The target is the manganese transport regulator from Bacillota.

Target sequence: MDLIPDSKKLSASMQDYLEAILELEEAEDTVRVTDIANKLGIAKASVNQTLNKFKKKGLVRQKIYGPVELTREGRHMAEKVRQAHLLLKRFLIQVLDVDPEVAEEDACLMEHAVSTHTMERLTDFLRRNGYLKEQNSAPDK

Starting sequence of the 85-residue minibinder: SSEKEELKKAKKMLKELEKQIKEAEKELKKNPDEDAEDELFFAKQFLKSAKKAVKKGDAKDVFKYLKHGLRYYRRLRFNLRLLRR

Computed backbone of the complex, before any changes:
Amino acid sequence: MDLIPDSKKLSASMQDYLEAILELEEAEDTVRVTDIANKLGIAKASVNQTLNKFKKKGLVRQKIYGPVELTREGRHMAEKVRQAHLLLKRFLIQVLDVDPEVAEEDACLMEHAVSTHTMERLTDFLRRNGYLKEQNSAPDK
Amino acid sequence: SSEKEELKKAKKMLKELEKQIKEAEKELKKNPDEDAEDELFFAKQFLKSAKKAVKKGDAKDVFKYLKHGLRYYRRLRFNLRLLRR
């Protein structure tokens, strides 16, 4: 019986949610349900429902009433989503001159629809053409 | 005032988004999809948050939550279009 690939196990919004938890982990010593609820602007009950889905999938762990922690798998998936978002946004802004706020929204929609193969080709294009790793270029503001 | 006009505009957008979400929910019931159900769940949560912000008279928060709700609604629409194939 074949397992569904990790990128196909979560909806686009569940992947974004996981990325939000990663951002909180990077900013805070501990991440609690209230921190997630405040960051996303939704009720704690809704956060708990989502966390239960993540626990079932092995993407987060949490002791009863304890802090929320990404697992290795959860962190890996969140980092992949963030990287895809940033690459797409950079392409839209720096190559196509899309307005930054429009590019942000479009990247959010595209990052879950674009195949790994296409993202690899896009990364290669951006690197080959000098859009990656340059500090003297105007960064996205 | 300018904030009072912004809140009125936000209320109108909220009602429209709610109507569209209800229509999408009906379509989803006819053709269930786990990804679309997740997007619907998040769209509804941000709709609730926007309604709370309306009650507080906080136009900035209403627009913030509507922006998130619209993003999830667009993903819901995208998933529903895939199902029509």
């Amino acid at each position: 019986m074949d397992l569904i690939p990790d990128s196909k196990k979560l909806s686009a919004s569940m992947q974004d949610y996981l990325e939000a938890i990663l951002e909180l982990e990077e900013a805070e010593d501990t991440v609690r349900v209230t921190d997630i609820a405040n960051k996303l602007g939704i009720a704690k009950a809704s956060v708990n429902q989502t966390l239960n889905k993540f626990k079932k999938k092995g993407l987060v762990r949490q002791k009863i009433y304890g802090p929320v922690e990404l697992t290795r798998e959860g962190r890996h998936m969140a980092e992949k989503v963030r990287q895809a978002h940033l690459l797409l946004k950079r392409f839209l802004i720096q190559v196509l001159d899309v307005d930054p706020e429009v590019a942000e929204e479009d990247a959010c929609l595209m990052e879950h629809a674009v195949s790994t193969h296409t993202m690899e080709r896009l990364t290669d294009f951006l690197r080959r053409n000098g859009y990656l790793k340059e500090q003297n270029s105007a960064p996205d503001k | 005032s300018s904030e009072k006009e912004e809140l009125k505009k936000a209320k109108k957008m909220l009602k429209e988004l709610e109507k569209q979400i209800k229509e999408a929910e009906k379509e989803l019931k006819k053709n269930p999809d786990e990804d679309a159900e997740d997007e619907l769940f998040f769209a509804k949560q941000f709709l609730k948050s926007a309604k709370k912000a309306v009650k507080k008279g906080d136009a900035k928060d209403v627009f913030k939550y509507l922006k998130h709700g619209l993003r999830y609604y667009r993903r819901l629409r995208f998933n529903l279009r895939l199902l029509r194939r």

All structures and outcomes described here are computational predictions, and none has been tested by experiment.

The first trial combines D38A, F46L and R75Q in the binder, and predicted affinity decreases. Originally, Asp38 forms a salt bridge with target Lys53, Phe46 lies against target Leu40 and Ile42, and Arg75 pairs with target Asp16. The variant cannot be placed reliably, so the loss of both charges is only a plausible cause. The starting design remains the running best.

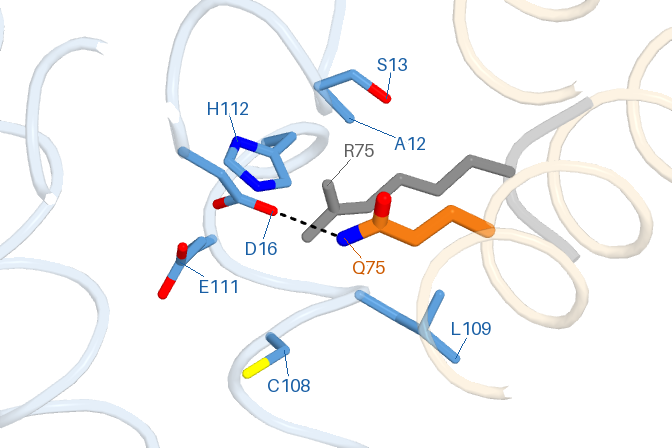
R75Q near target Ala12, Ser13, Asp16 and Cys108, with the old side chain in gray, the new one in orange and target residues in blue. Here and below, any dashes link polar atoms that lie close in one sampled model; only those that persist from model to model count as bonds in the text.

Trial 2 introduces F42M, Q45E and H68L, with a positive predicted effect. On the binder's second helix, Met42 keeps the phenylalanine's contacts with target Ser13 and Tyr17, though not Met14. Glu45 preserves a hydrogen bond to target Ser46 and also reaches Ile42, while binder position 68 has no lasting contact before or after. The gain cannot be assigned to any one substitution, and all three are carried forward.

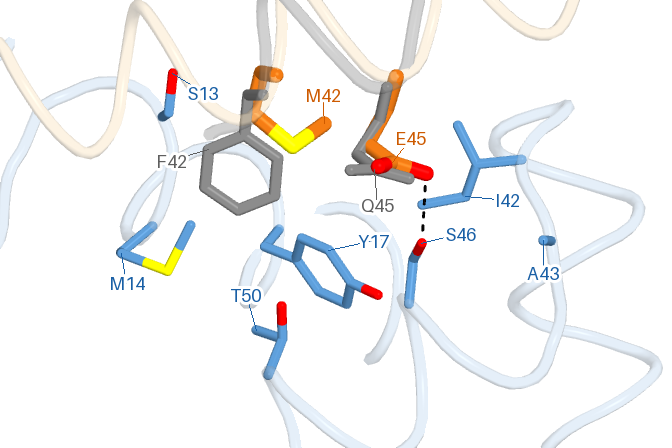
F42M and Q45E beside target Ser13, Met14, Tyr17, Ile42 and Ser46.

With D38E alone in trial 3, predicted affinity is much lower. Glutamate still touches target Ser11 and Met14 and pairs with Lys53, but the hydrogen bond to Ser11 gives way to one from the binder backbone to target Ser13. Since the charge is unchanged, the shorter reach of aspartate probably matters.

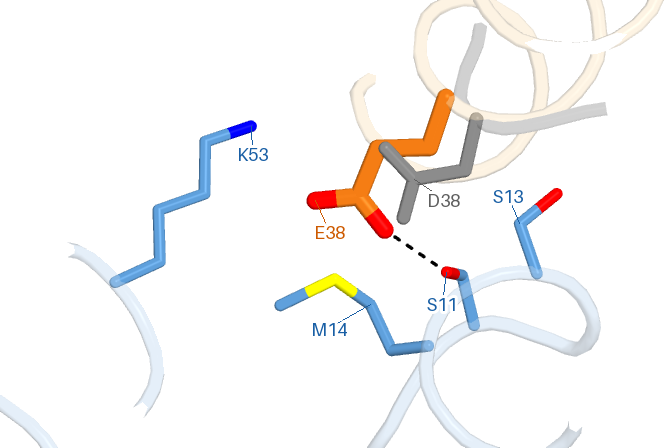
D38E among target Ser11, Ser13, Met14 and Lys53.

Trial 4 makes the neighbouring substitution E39Y, which is expected to reduce affinity sharply. Glu39 hydrogen-bonds to target Ser13 and to the backbone of Ala12 and Ser13, whereas the tyrosine variant has no dependable binding geometry. An aromatic ring may be too bulky so close to the target's main chain.

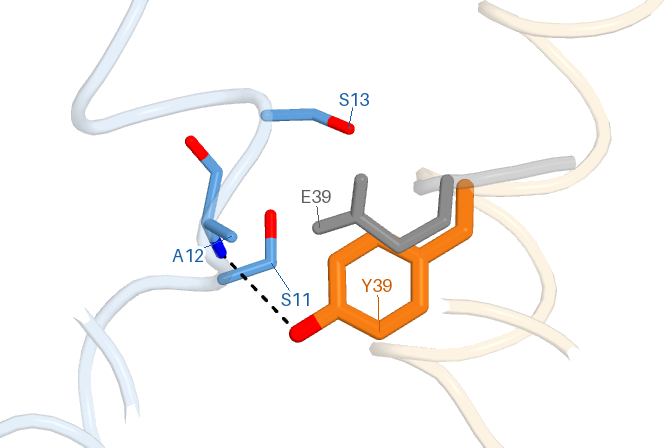
E39Y next to target Ser11, Ala12 and Ser13.

In trial 5, R71D, R74K and R75Q on the third helix leave predicted affinity about the same. The salt bridges from Arg71 to target Glu105 and from Arg75 to target Asp16 disappear, as do the marginal contacts of Arg74. New contacts from the second helix to target Ala12, Ser13 and Ile42 may compensate. The running best stays as it is.

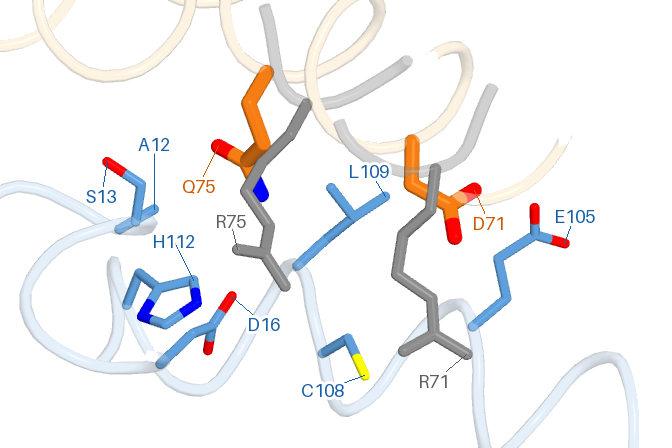
R75Q and R71D with target Ala12, Asp16, Glu105 and Cys108.

Trial 6 tests E39A, and predicted affinity increases. Alanine gives up the glutamate's hydrogen bonds and only grazes target Ser13, but binder Arg75 now bonds to that serine and to the backbone of target Ala12. Binder Met42 also shifts from target Ser13 to Met14. A small side chain may spare the cost of burying a carboxylate while leaving room for the arginine. E39A joins the running best.

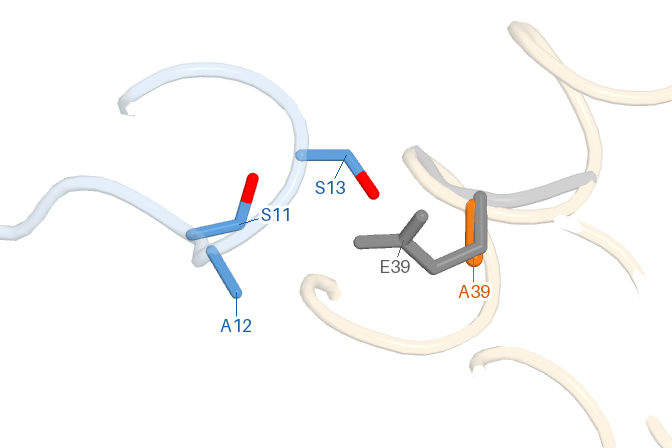
E39A next to target Ser11, Ala12 and Ser13.

For A39Q, S49Y and R75N in trial 7, the predicted effect is strongly negative. No reliable complex emerges to show why. The substitutions add bulk beside target Ser13, put a ring where Ser49 bonds to the backbone of target Gly41, and remove the charge facing target Asp16, any of which could contribute.

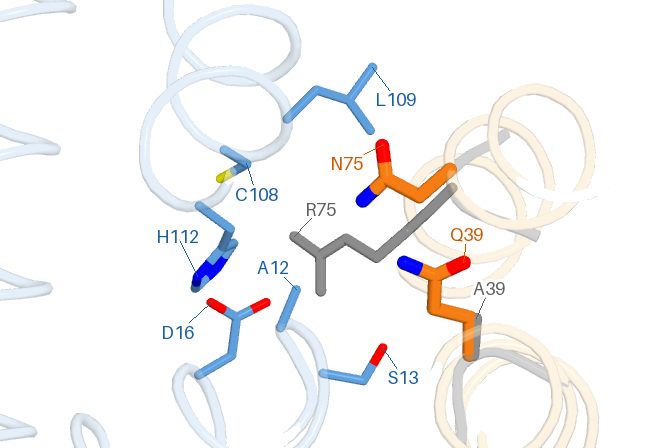
R75N and A39Q near target Ala12, Ser13 and Asp16, with the variant laid onto the earlier design's pose.

Trial 8 brings together E45Q, S49T and Y65H, and predicted affinity is lower. Gln45 and Thr49 maintain the hydrogen bonds to target Ser46 and the Gly41 backbone, respectively. His65, however, scarcely reaches that glycine, against which Tyr65 rests. Reduced aromatic packing is a reasonable explanation, although the trial does not isolate it.

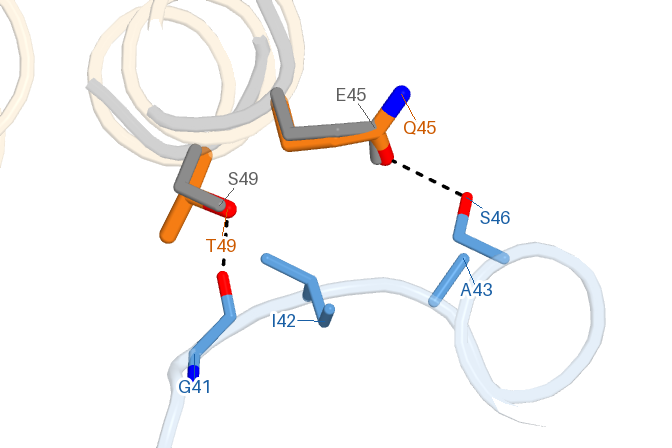
E45Q and S49T alongside target Gly41, Ile42, Ala43 and Ser46.

E45Y, in trial 9, is expected to reduce affinity greatly. Glu45 lies against target Ile42 while hydrogen-bonding to Ser46, and with tyrosine the binder's placement becomes uncertain. The site appears to suit a flexible polar side chain better than a large rigid ring.

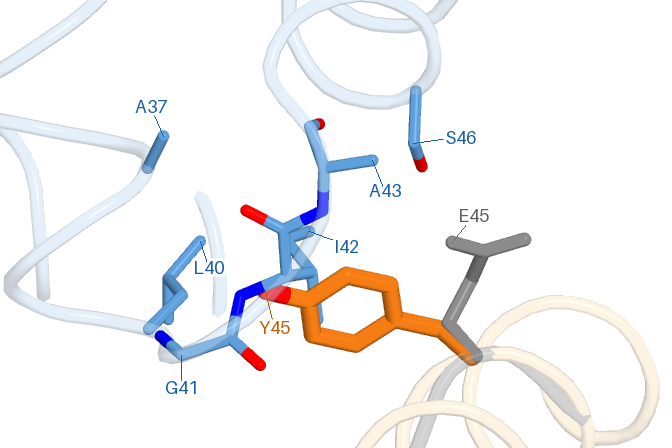
E45Y near target Ile42 and Ser46, with the variant superimposed on the earlier design's pose.

Predicted affinity is essentially unchanged by L28A, E45Q and D58S in trial 10. Binder positions 28, in the first helix, and 58, in a loop, make no persistent contact with the target. Gln45 reproduces the glutamate's contacts with target Ile42 and Ser46, suggesting that length and hydrogen bonding count for more here than charge. None of the substitutions is kept.

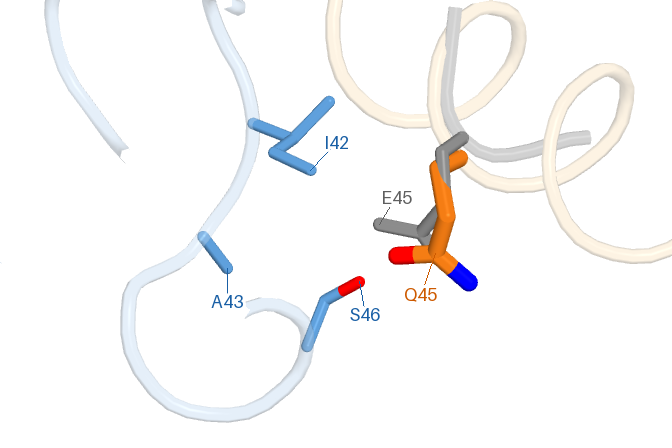
E45Q beside target Ile42, Ala43 and Ser46.

Trial 11 applies D38W, E45Y and R71H, and predicted affinity decreases steeply. Rings replace the side chains that engage target Lys53, Ser46 and Glu105, respectively, and the complex is no longer well defined. Because E45Y is so damaging alone, little can be inferred about the other two.

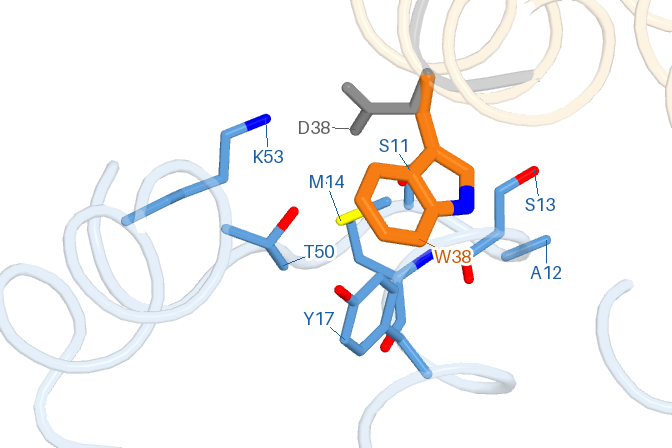
D38W near target Ser11, Met14 and Lys53, with the variant overlaid on the earlier design's pose.

The predicted effect of M42F, K67N and R71Y in trial 12 is negative. Phe42 adds contact with target Ser13, and Asn67 loses a faint one with target Glu105. Tyr71 trades the salt bridge to Glu105 for hydrogen bonds to target Asp16 and the Cys108 backbone. Removing positive charge near an acidic surface may outweigh these additions, though trial 5 tolerates losing the same bridge.

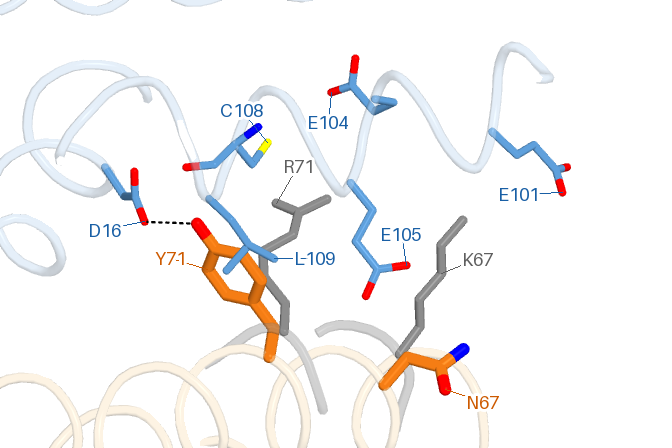
R71Y and K67N facing target Asp16, Glu101, Glu105 and Cys108.

Trial 13 introduces D35L, D38E and E45D, giving far lower predicted affinity. In the running best, Asp35 and Asp38 both meet target Ser11, and Glu45 bonds to target Ser46. The variant's contacts cannot be established. D38E could account for the decline, so the effects of a hydrophobic residue at 35 and a shorter acid at 45 remain unresolved.

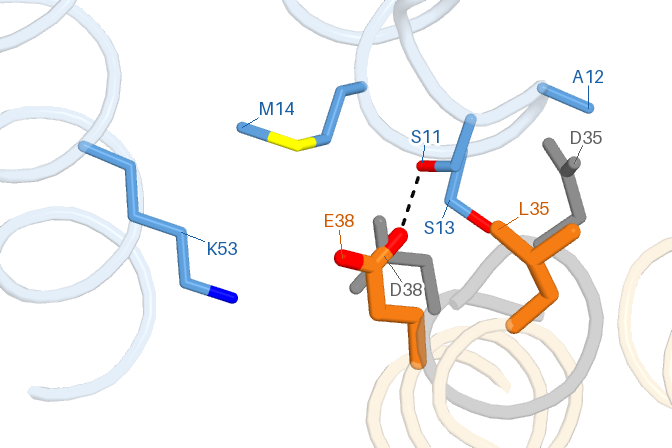
D38E and D35L around target Ser11, Ala12, Met14 and Lys53.

In trial 14, M42L, F46W and R71M have a roughly neutral predicted effect. Leu42 retains packing against target Met14 and Tyr17, while Trp46 keeps target Ile42 and adds a hydrogen bond to the Leu40 backbone. Met71 cannot pair with target Glu105, but binder Lys67 gains a salt bridge to target Glu101. Gains and losses may cancel, and the variant is set aside.

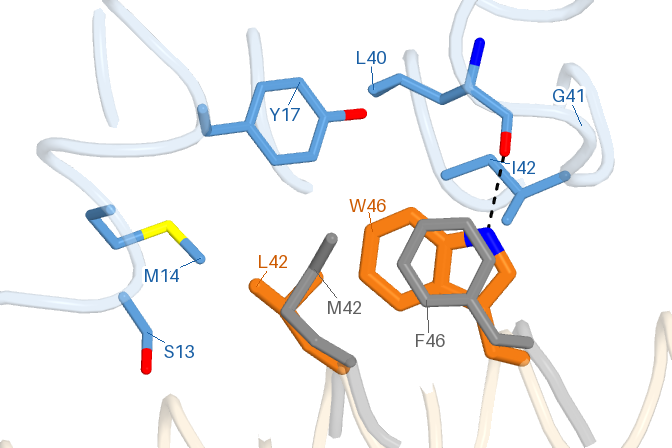
M42L and F46W against target Met14, Tyr17, Leu40 and Ile42.

Trial 15 combines R71I, R74H and R75Q, and predicted affinity is much lower. His74 touches target Leu109, and Gln75 hydrogen-bonds to target Asp16 and the Ser13 backbone, but the salt bridges to Asp16 and Glu105 are gone. Similar losses are tolerated in trial 5. The arginines may matter more once binder Glu39 is absent, although the different replacements at 71 and 74 could also be responsible.

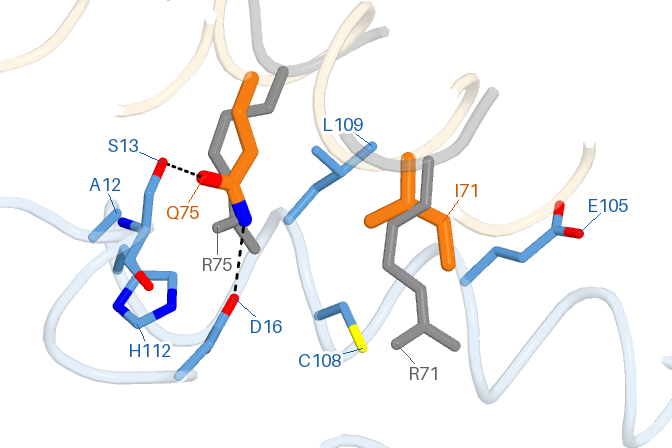
R75Q and R71I with target Ser13, Asp16, Glu105 and Cys108.

E45I, K67R and Y72R, in trial 16, have a large negative predicted effect. Isoleucine cannot supply the side-chain hydrogen bond to target Ser46, and Y72R removes a ring that lies against target Ser13 and Asp16 and bonds to the latter. With no trustworthy arrangement for the variant, these possible causes cannot be separated.

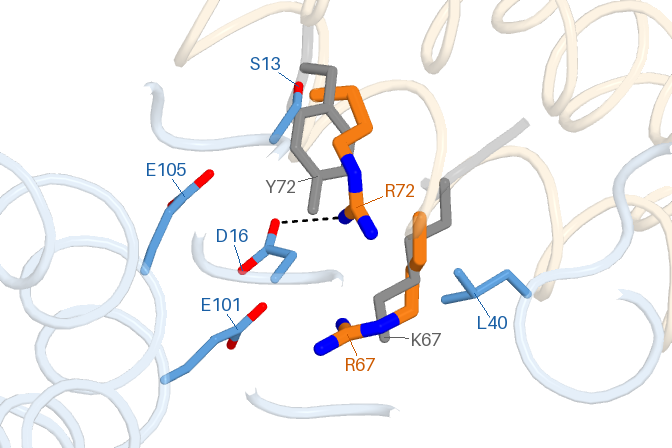
Y72R and K67R near target Ser13, Asp16, Glu101 and Glu105.

Trial 17 tests S49T alone, and predicted affinity hardly moves. Threonine retains the hydrogen bond to the backbone of target Gly41 and adds packing there, presumably through its methyl group. Binder Lys67 also pairs with target Glu101, yet the running best is not replaced. Together with trial 10, this points toward Y65H as the likely liability in trial 8.

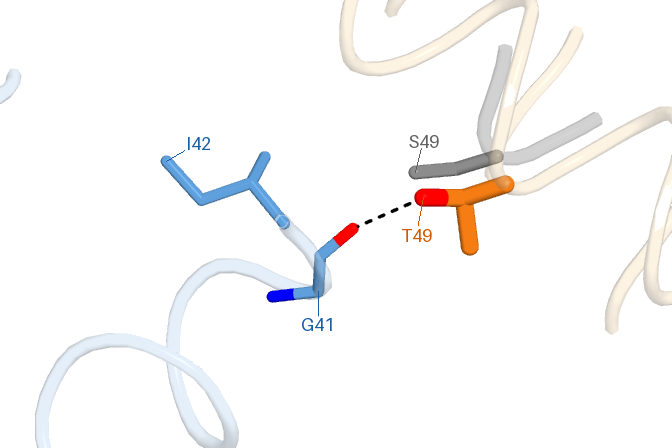
S49T beside target Gly41 and Ile42.

With Q20G, D35E and S49T in trial 18, predicted affinity is higher. The longer Glu35 stays against target Ser11 and gains a hydrogen bond to the Ala12 backbone. Thr49 again adds packing at target Gly41, and binder position 20 has no stable target contact in either form. Since S49T alone is neutral, the new hydrogen bond is an attractive explanation, but Q20G may contribute. All three enter the running best.

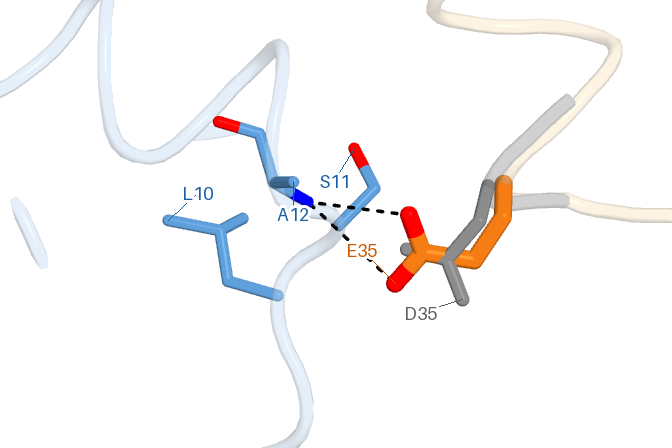
D35E beside target Leu10, Ser11 and Ala12.

Trial 19 makes E35K, Y65F and R75Y, and predicted affinity decreases greatly. Lys35 loses the hydrogen bond to target Ala12, while Phe65 still covers target Gly41. Tyr75 reaches target Leu109 and His112 and bonds to Asp16 and the Cys108 backbone, but forms no salt bridge. The broader contact apparently fails to offset the changed charges and lost bonds, and the variant is rejected.

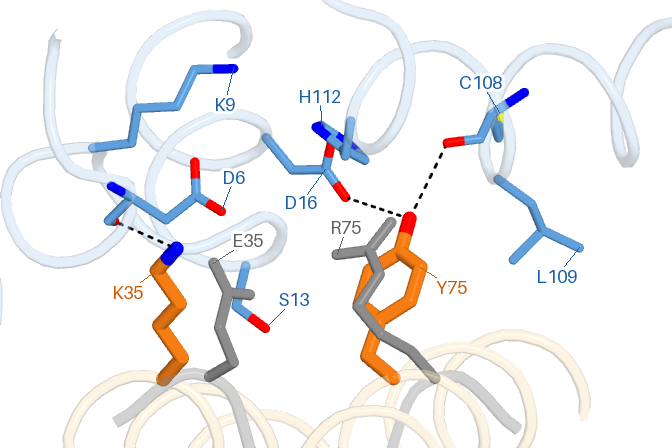
R75Y and E35K with target Lys9, Asp16, Cys108, Leu109 and His112.

The best design overall comes from trial 18 and carries Q20G, D35E, E39A, F42M, Q45E, S49T and H68L. Its interface is modelled with confidence, and its predicted affinity is much higher than that of the starting design.

Final sequence: SSEKEELKKAKKMLKELEKGIKEAEKELKKNPDEEAEDALFMAKEFLKTAKKAVKKGDAKDVFKYLKLGLRYYRRLRFNLRLLRR

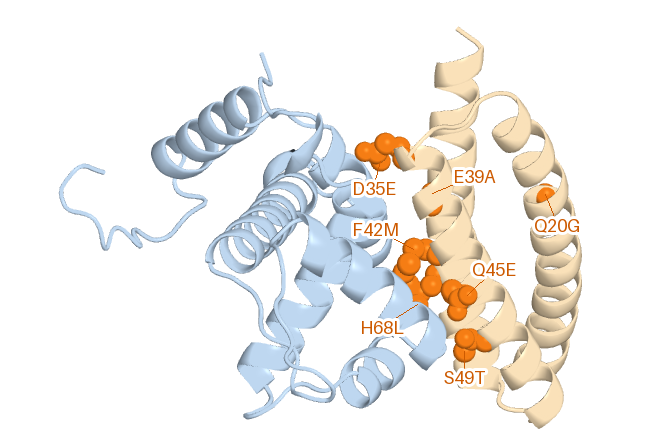
The whole final complex, with the target in pale blue, the binder in pale orange and side chains that differ from the start as orange spheres.

On the binder's second helix, the predictions favor aspartate at 38 to engage target Ser11 and Lys53, and a small residue at 39 beside target Ser13. Both preferences rest on single substitutions. Glutamate at 35, reaching the backbone of target Ala12, is supported only in combination. Hydrophobic side chains at 42 and 46 cover target Met14, Tyr17 and Ile42, with some latitude in shape, while binder Phe41 rests on target Ser46. Position 45 suits glutamate or glutamine for bonding to that serine, and position 49 suits serine or threonine for the backbone of target Gly41.

On the third helix, the predictions favor keeping Tyr65 against target Gly41, Tyr72 and Arg75 at target Ser13 and Asp16, and basic residues at 67, 71 and 74 opposite target Glu101 and Glu105, although this evidence comes from combined substitutions. The changes to avoid are lengthening the acid at 38, placing a bulky ring at 39 or 45 and, less certainly, stripping positive charge from the third helix once position 39 is alanine.